The target is an amidoligase enzyme from Eubacteriales, possibly just one domain of it.

Target sequence: MNSSCGIHIHINAAPFDAPHLRNLVNIMAAKEDMIYKALKVSRGRESHYCRKIDPSFLERLNRQKPATLDRLKSLWYNGRDGSREHYHDSRYHCLNLHSVFQKGTVEFRAFNGDLHAGKIKAYIQFCLAMTAQALNQRSASPTKTQSSNEKYTFRVWLLRLGMIGDEFKTARKHLLDHLEGCIAWKDPAQAQRQKERLRQKREAERQQTQAPPEEAVPEPIMEAEDEQSPAFTMSM

Starting binder sequence: MSRRFEFSVKLKTKNLKLLAALKKVARELVKYFKDFFPDADIRVSIEEVYDEDTGRTLLSLVLRVDFLDDEEARRR

A model of the two together, with the target as the first chain:
């Protein structure tokens, strides 16, 4: 199946150095299996137009850890500069770094063609959050994230990218709907059961503490509905 | 001069009958980004682009959002 309808998002590469771009590649590599599921990328598109990160490139990138864009360019093209070819084969990746060397942008190519403005907005927000994370992190692991609950794991990651609060609620929905698993805090019945359990624990502790040493109140580690400051910004 | 984030979005389609839908999407995105980035320079164009992969001419709607530096902002 060959789609001529696609969404391509370009982000100006000028703020990125080679370590930043390595971070971005590693972040993508770690999550790409879940990203492809979340975006419903077909096998046909994956094979021909938005390939996953090449394992050989990923290995060389993390072994050599290029400090300059010229060294990164050489790794991307495996020593054979293709930056003057608009349709160079290396462009057909989900994360297209050929665009960095050809026209000065990072290009994301995974998104299915869709004329829904809400989805397009979500995809832009997602790309901006990922690139902001790559610029702000000191390093990133390329190790693939494994999970028996992909929806929960991916949601936690979206929140860590800074997609927190009502501004990103629709974007999180679009990115989570096609993943398997359970979002523990999205189920009202589970939330009510959690509140009841916490109430019962506090009651039991009060009954036991007529004159005892102070004990720390256990807190759920898995709380992900934190409404902290906006974590996604286009700060300069 | 100053560091800023700039981005663009390309929507490509084979179907020229979808031009009105593309324009509607463009207007909605422009409204969103004008509200979120009031000082941004937002440009929309619709271009015919030859696509060597398919051998066809496609419609490409391009939305570009450029954040103005201090000097460019003063000109507005």
């Amino acid at each position: 199946m060959n789609s001529s309808c696609g969404i391509h998002i370009h982000i100006n590469a000028a703020p990125f150095d080679a370590p930043h771009l390595r971070n971005l590649v590693n972040i993508m590599a770690a999550k790409e299996d879940m990203i492809y599921k979340a975006l419903k990328v077909s096998r046909g598109r994956e094979s021909h137009y938005c390939r996953k990160i090449d394992p050989s490139f990923l290995e060389r990138l993390n072994r050599q850890k290029p400090a300059t864009l010229d060294r990164l360019k050489s790794l991307w093209y495996n020593g054979r500069d293709g930056s003057r070819e608009h349709y160079h084969d290396s462009r057909y990746h989900c994360l297209n770094l050929h665009s960095v060397f050809q026209k000065g942008t990072v290009e994301f190519r995974a998104f299915n063609g869709d004329l829904h403005a809400g989805k397009i907005k979500a995809y832009i927000q997602f790309c901006l959050a990922m690139t902001a994370q790559a610029l702000n992190q000191r390093s990133a692991s390329p190790t693939k994230t494994q999970s028996s609950n992909e929806k929960y794991t991916f949601r936690v990651w979206l929140l860590r990218l800074g997609m927190i609060g009502d501004e990103f609620k629709t974007a999180r929905k679009h990115l989570l709907d096609h993943l398997e698993g359970c979002i523990a805090w999205k189920d009202p019945a589970q939330a009510q059961r959690q509140k009841e359990r916490l109430r019962q624990k506090r009651e039991a502790e009060r009954q036991q503490t007529q004159a005892p040493p102070e004990e720390a109140v256990p807190e759920p580690i898995m709380e992900a509905e934190d409404e902290q400051s906006p974590a996604f910004t286009m700060s300069m | 001069m100053s560091r800023r984030f700039e981005f663009s979005v390309k929507l490509k389609t084979k179907n020229l009958k979808l031009l009105a839908a593309l324009k509607k999407v463009a207007r909605e995105l422009v409204k969103y980004f004008k509200d979120f980035f009031p000082d941004a320079d937002i440009r929309v164009s619709i271009e015919e682009v030859y696509d060597e992969d398919t051998g066809r001419t496609l419609l490409s709607l391009v939305l570009r959002v450029d954040f103005l530096d201090d000097e460019e902002a003063r000109r507005r």

All structures and binding outcomes here are computer predictions, not measurements.

## Mutant 1

What does F5Y, in the binder's first strand, do relative to the starting design, our first reference?

Prediction: Computed binding goes down. F5 rests against target L135, whereas the tyrosine mutant cannot be placed reliably. That contact alone does not explain why one added hydroxyl matters.

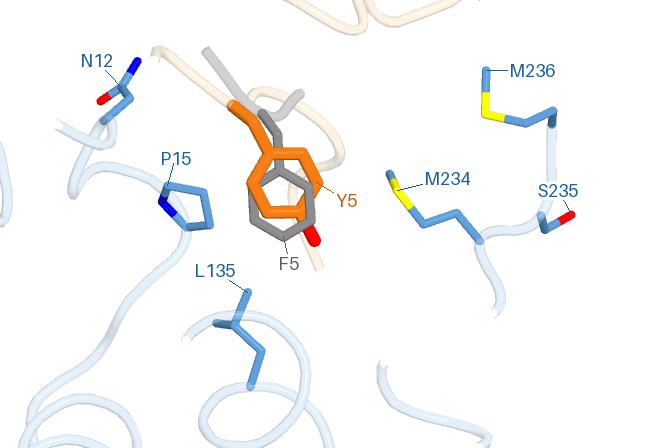
F5Y near target N12, P15 and L135, with the old side chain gray, the new one orange and target residues blue. In every panel, a dashed line is a polar contact in that particular model; the description keeps to bonds found in a majority of the models.

## Mutant 2

How does F33L fare in the binder's first helix?

Prediction: It scores below the reference. F33 lies against target I124, and with leucine the binding mode becomes uncertain. Leucine is hydrophobic too, but may be too small to replace the ring.

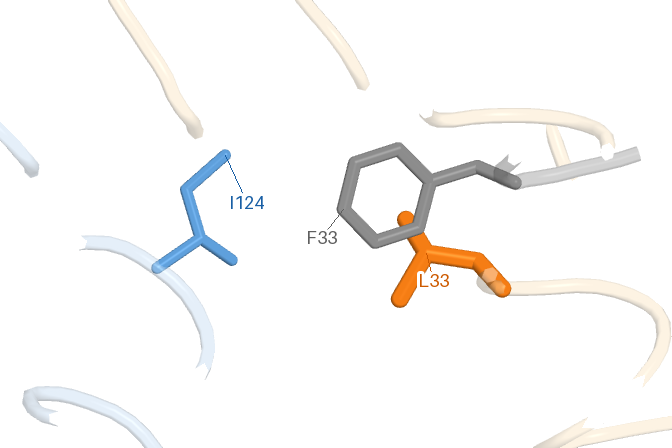
F33L beside target I124.

## Mutant 3

What follows from the binder loop swap E52S?

Prediction: The modelled interface deteriorates sharply. E52 leans on target Y87, while the serine mutant has no dependable placement. Glutamate's longer side chain probably offers the ring a surface that serine cannot.

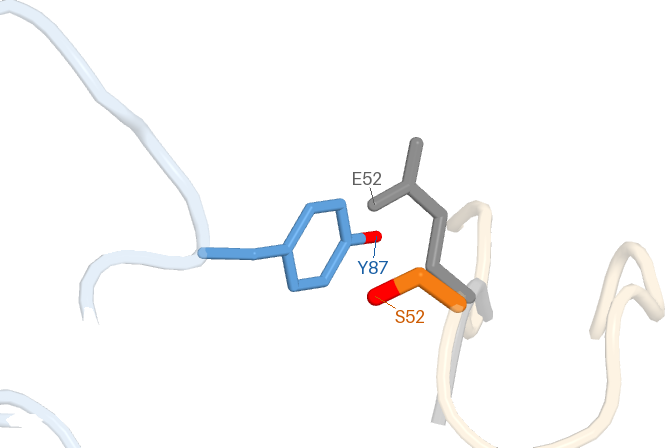
E52S and target Y87, with the mutant overlaid on the earlier pose.

## Mutant 4

What happens when K10E reverses a charge in the binder's first strand?

Prediction: Predicted affinity increases. Both residues make a backbone hydrogen bond with target H8, but K10 also sits near the positive target K103, so relief of repulsion is the likely cause. Binder D53 gains contact with target Y87, while binder F5 leaves target L135. K10E becomes the reference.

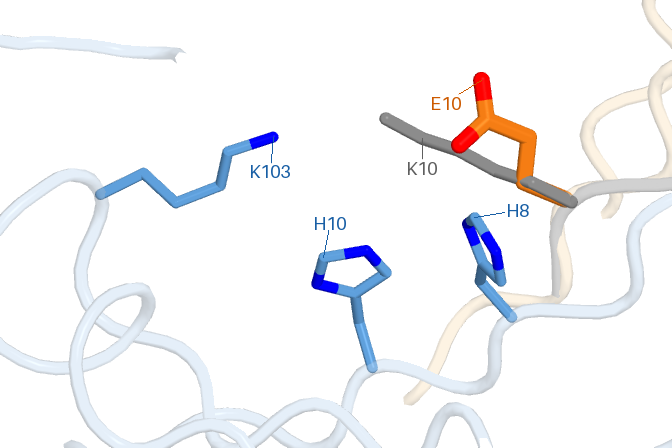
K10E with target H8, H10 and K103.

## Mutant 5

One position earlier, what is the effect of V9A?

Prediction: Computed binding drops steeply. V9 nestles against target I9 and I124. Alanine keeps no consistent contact and the binder adopts another pose, which suggests that valine's branched side chain anchors the strand.

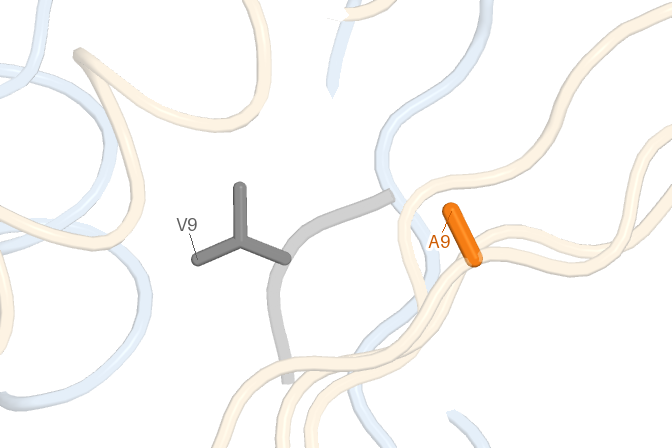
V9A, with the old binder overlaid on the new pose.

## Mutant 6

How does L11F, in the same strand, compare?

Prediction: It scores level with the reference. L11 touches target I7, and phenylalanine adds target G113, D114 and L115. Binder V25 also reaches target A117, but binder F5 loses target I11 and L128, perhaps cancelling the gains. Leucine stays.

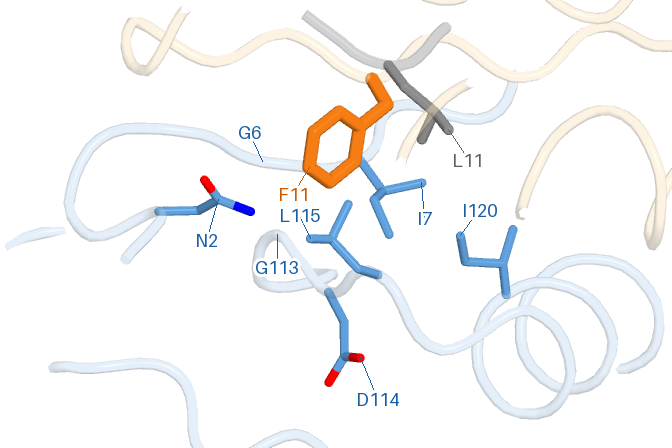
L11F among target I7, G113, D114 and L115.

## Mutant 7

What does R3D do near the binder's N-terminus?

Prediction: It is predicted to destabilize the complex severely. R3 only grazes target P15, yet the aspartate mutant has no reliable pose. So slight a contact cannot account for the loss.

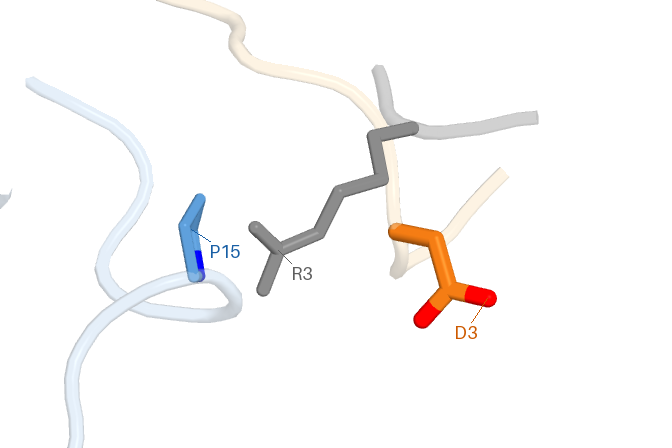
R3D near target P15.

## Mutant 8

How does the binder respond to E6K in its first strand?

Prediction: Computed binding holds about steady. The pose shifts, but either residue touches target N12 and hydrogen-bonds to it backbone to backbone, an interaction that needs no particular charge. Glutamate stays.

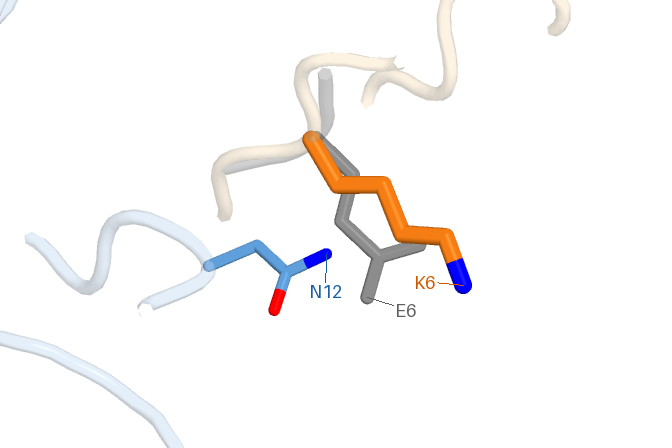
E6K beside target N12.

## Mutant 9

What comes of placing a ring in that strand with R4F?

Prediction: Predicted affinity decreases. R4 brushes target P15, while phenylalanine finds no lasting partner, so its hydrophobic surface seems to go unused. Binder V25 gains target A117, but binder D53 loses its packing against target Y87.

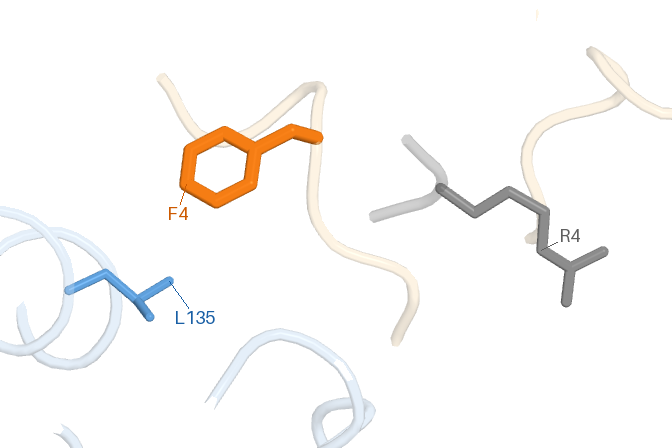
R4F near target L135, with the old binder overlaid on the new pose.

## Mutant 10

At the strand's other end, how does K12I fare?

Prediction: The modelled interface deteriorates. Isoleucine keeps the backbone hydrogen bond to target G6 and adds packing there, and binder K14 gains a backbone bond to target S4. Binder F5 loses target I11, but these changes do not clearly explain the decline.

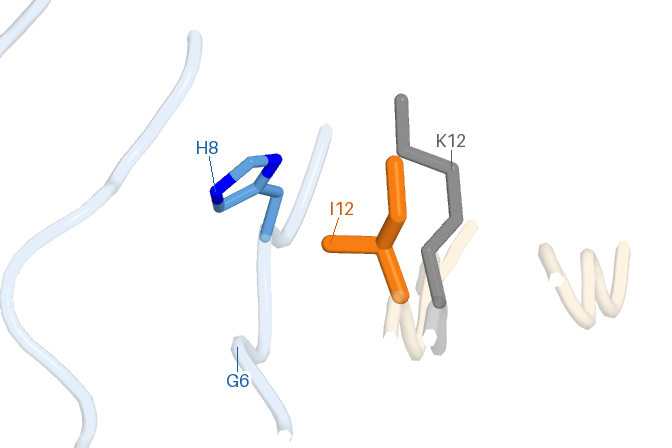
K12I with target G6 and H8.

## Mutant 11

What happens with L29E in the binder's first helix?

Prediction: It scores far below the reference. L29 sits against target I120 and K121, and the glutamate mutant cannot be docked with confidence. Burying a charge beside isoleucine probably costs more than the nearby lysine could repay.

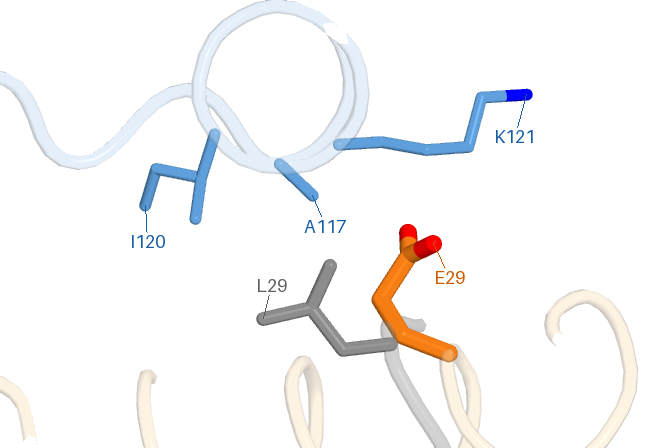
L29E with target A117, I120 and K121, the mutant overlaid on the earlier pose.

## Mutant 12

Near the start of that helix, what does A20P do?

Prediction: Computed binding goes up substantially. Neither residue holds a contact with the target, so the effect is presumably indirect: proline restricts the backbone and may set the helix's start. Binder F5 trades target I11 and L128 for H10 and N12, gaining a hydrogen bond to N12 through the backbone, while binder E6 stops packing against that residue. A20P joins K10E in the reference.

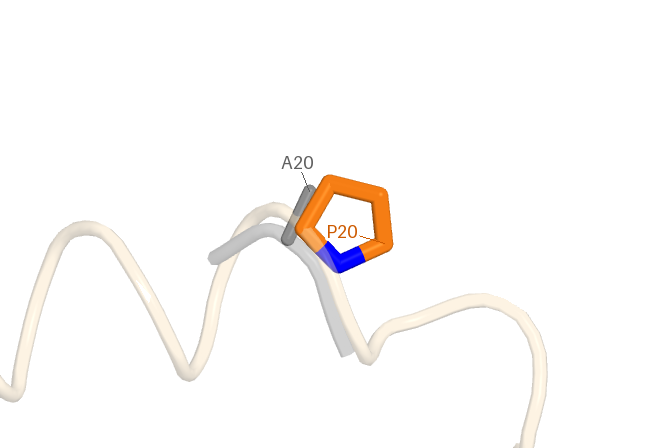
A20P, with the old binder overlaid on the new pose.

## Mutant 13

Further along the helix, how does A26V compare?

Prediction: Predicted affinity falls. Neither residue steadily engages the target, so valine's bulk may disturb the binder's own packing. The pose shifts and binder F5 loses target H10 and N12, although binder E6 gains contacts with target N12 and binder R3 with target P15.

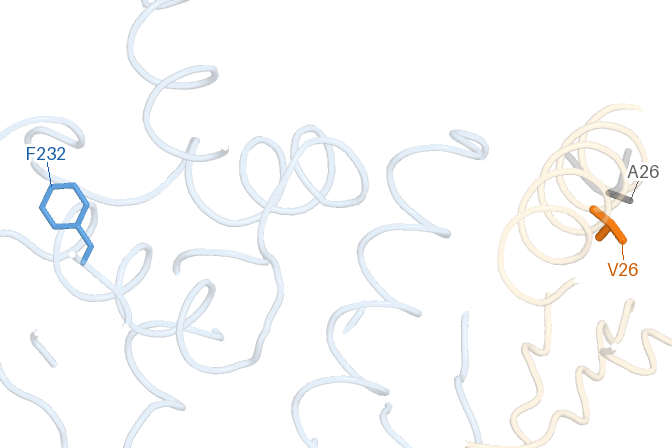
A26V near target F232.

## Mutant 14

What is the effect of S8I in the binder's first strand?

Prediction: It is predicted to destabilize the complex. The backbone hydrogen bond with target H10 survives, but binder F5 no longer touches that histidine. Isoleucine may crowd a spot that suits small, polar serine.

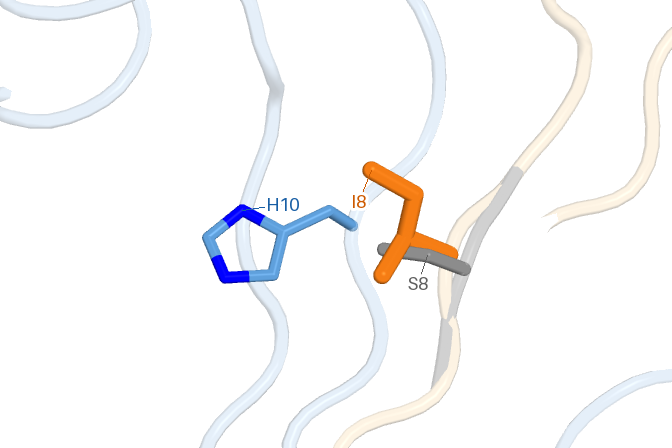
S8I beside target H10.

## Mutant 15

What does R43S do in the binder's second strand?

Prediction: Computed binding goes down. Neither side chain has a persistent target contact, so the cause appears indirect. Binder F5 loses target H10 and N12, while binder E6 settles against target N12 and binder L29 against target K121.

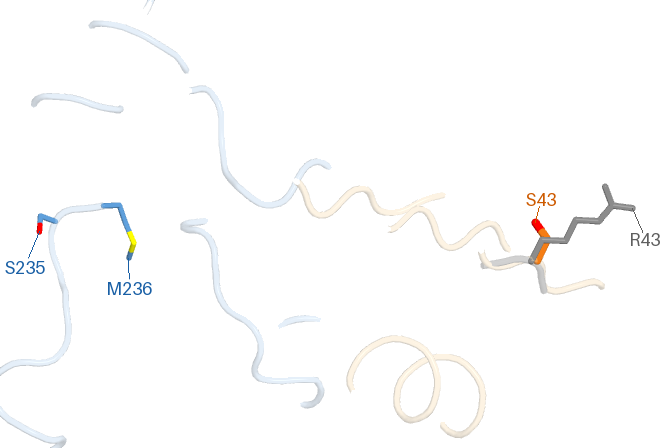
R43S near target S235 and M236.

## Mutant 16

Back in the binder's first strand, how does F5R fare?

Prediction: Predicted affinity is essentially unchanged. F5 contacts target H10, N12 and T105. In a shifted pose, arginine instead hydrogen-bonds to target T131 and the backbone of target L128, and lies against target A132 and L135. Binder R3 and E6 gain contacts, while binder D53 loses packing against target Y92. The two arrangements seem comparable, and phenylalanine stays.

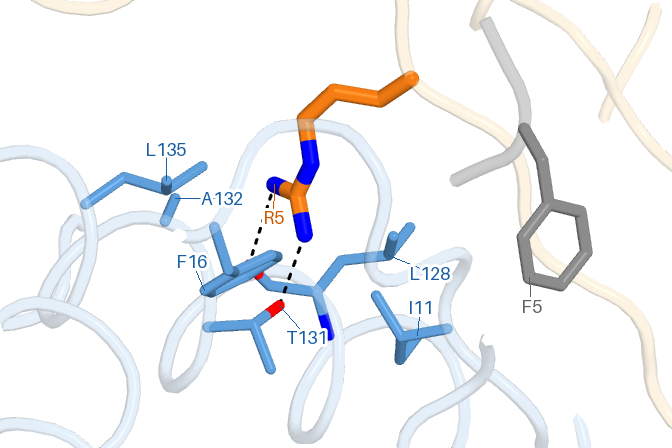
R5 from the F5R swap near target L128, T131, A132 and L135, with the old binder overlaid on the new pose.

## Mutant 17

What follows from L22V in the binder's first helix?

Prediction: The modelled interface is about as good as before. Both side chains only skim target L115, so shortening this one probably costs little. Leucine stays.

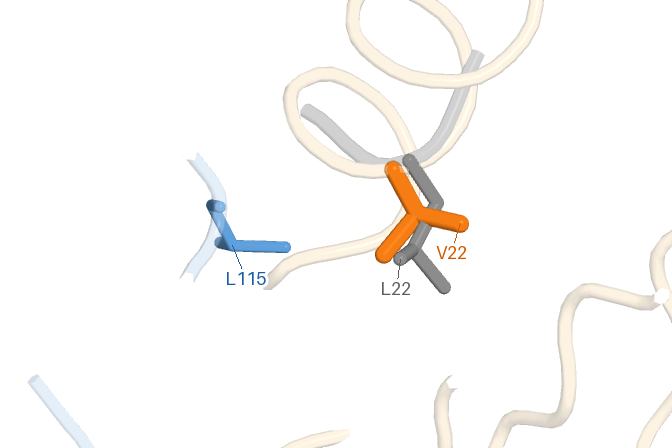
L22V beside target L115.

## What this target wants

The best design carries K10E and A20P. It scores far above the start, and its interface is modelled with confidence.

Final binder sequence: MSRRFEFSVELKTKNLKLLPALKKVARELVKYFKDFFPDADIRVSIEEVYDEDTGRTLLSLVLRVDFLDDEEARRR

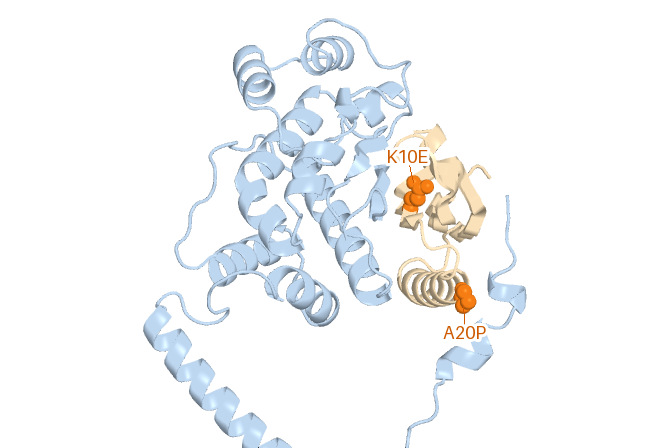
The final complex, with the target pale blue, the binder pale orange and the K10E and A20P side chains as orange spheres.

The predictions favor a binder strand that pairs with the target's backbone, joining binder positions 6, 8, 10 and 12 to target N12, H10, H8 and G6. Glutamate is preferred to lysine at 10, near target K103. Serine at 8 and lysine at 12 outperform isoleucine, while 6 accepts either charge.

Between those positions, the predictions favor hydrophobic side chains: binder F7, V9 and L11 cover target I7, I9, I11, I124 and L128. Position 9 needs more than alanine, and 11 also accommodates phenylalanine. The binder's helix extends this patch, with L29 on target A117 and I120 and F33 on target K121 and I124. Avoid a negative charge at 29 or a smaller side chain at 33.

In the binder's loop, the modelled interface benefits from glutamate over serine at 52, against target Y87. Neighboring binder D53 forms a salt bridge with target R91 and a hydrogen bond with target Y92.

Binder positions with little or no target contact matter too: the predictions favor proline at 20, alanine at 26 and the original arginines at 3, 4 and 43. Position 5 takes phenylalanine or arginine, while tyrosine is disfavored in the starting design. Extra contacts alone, as at 11 and 12, do not raise computed binding.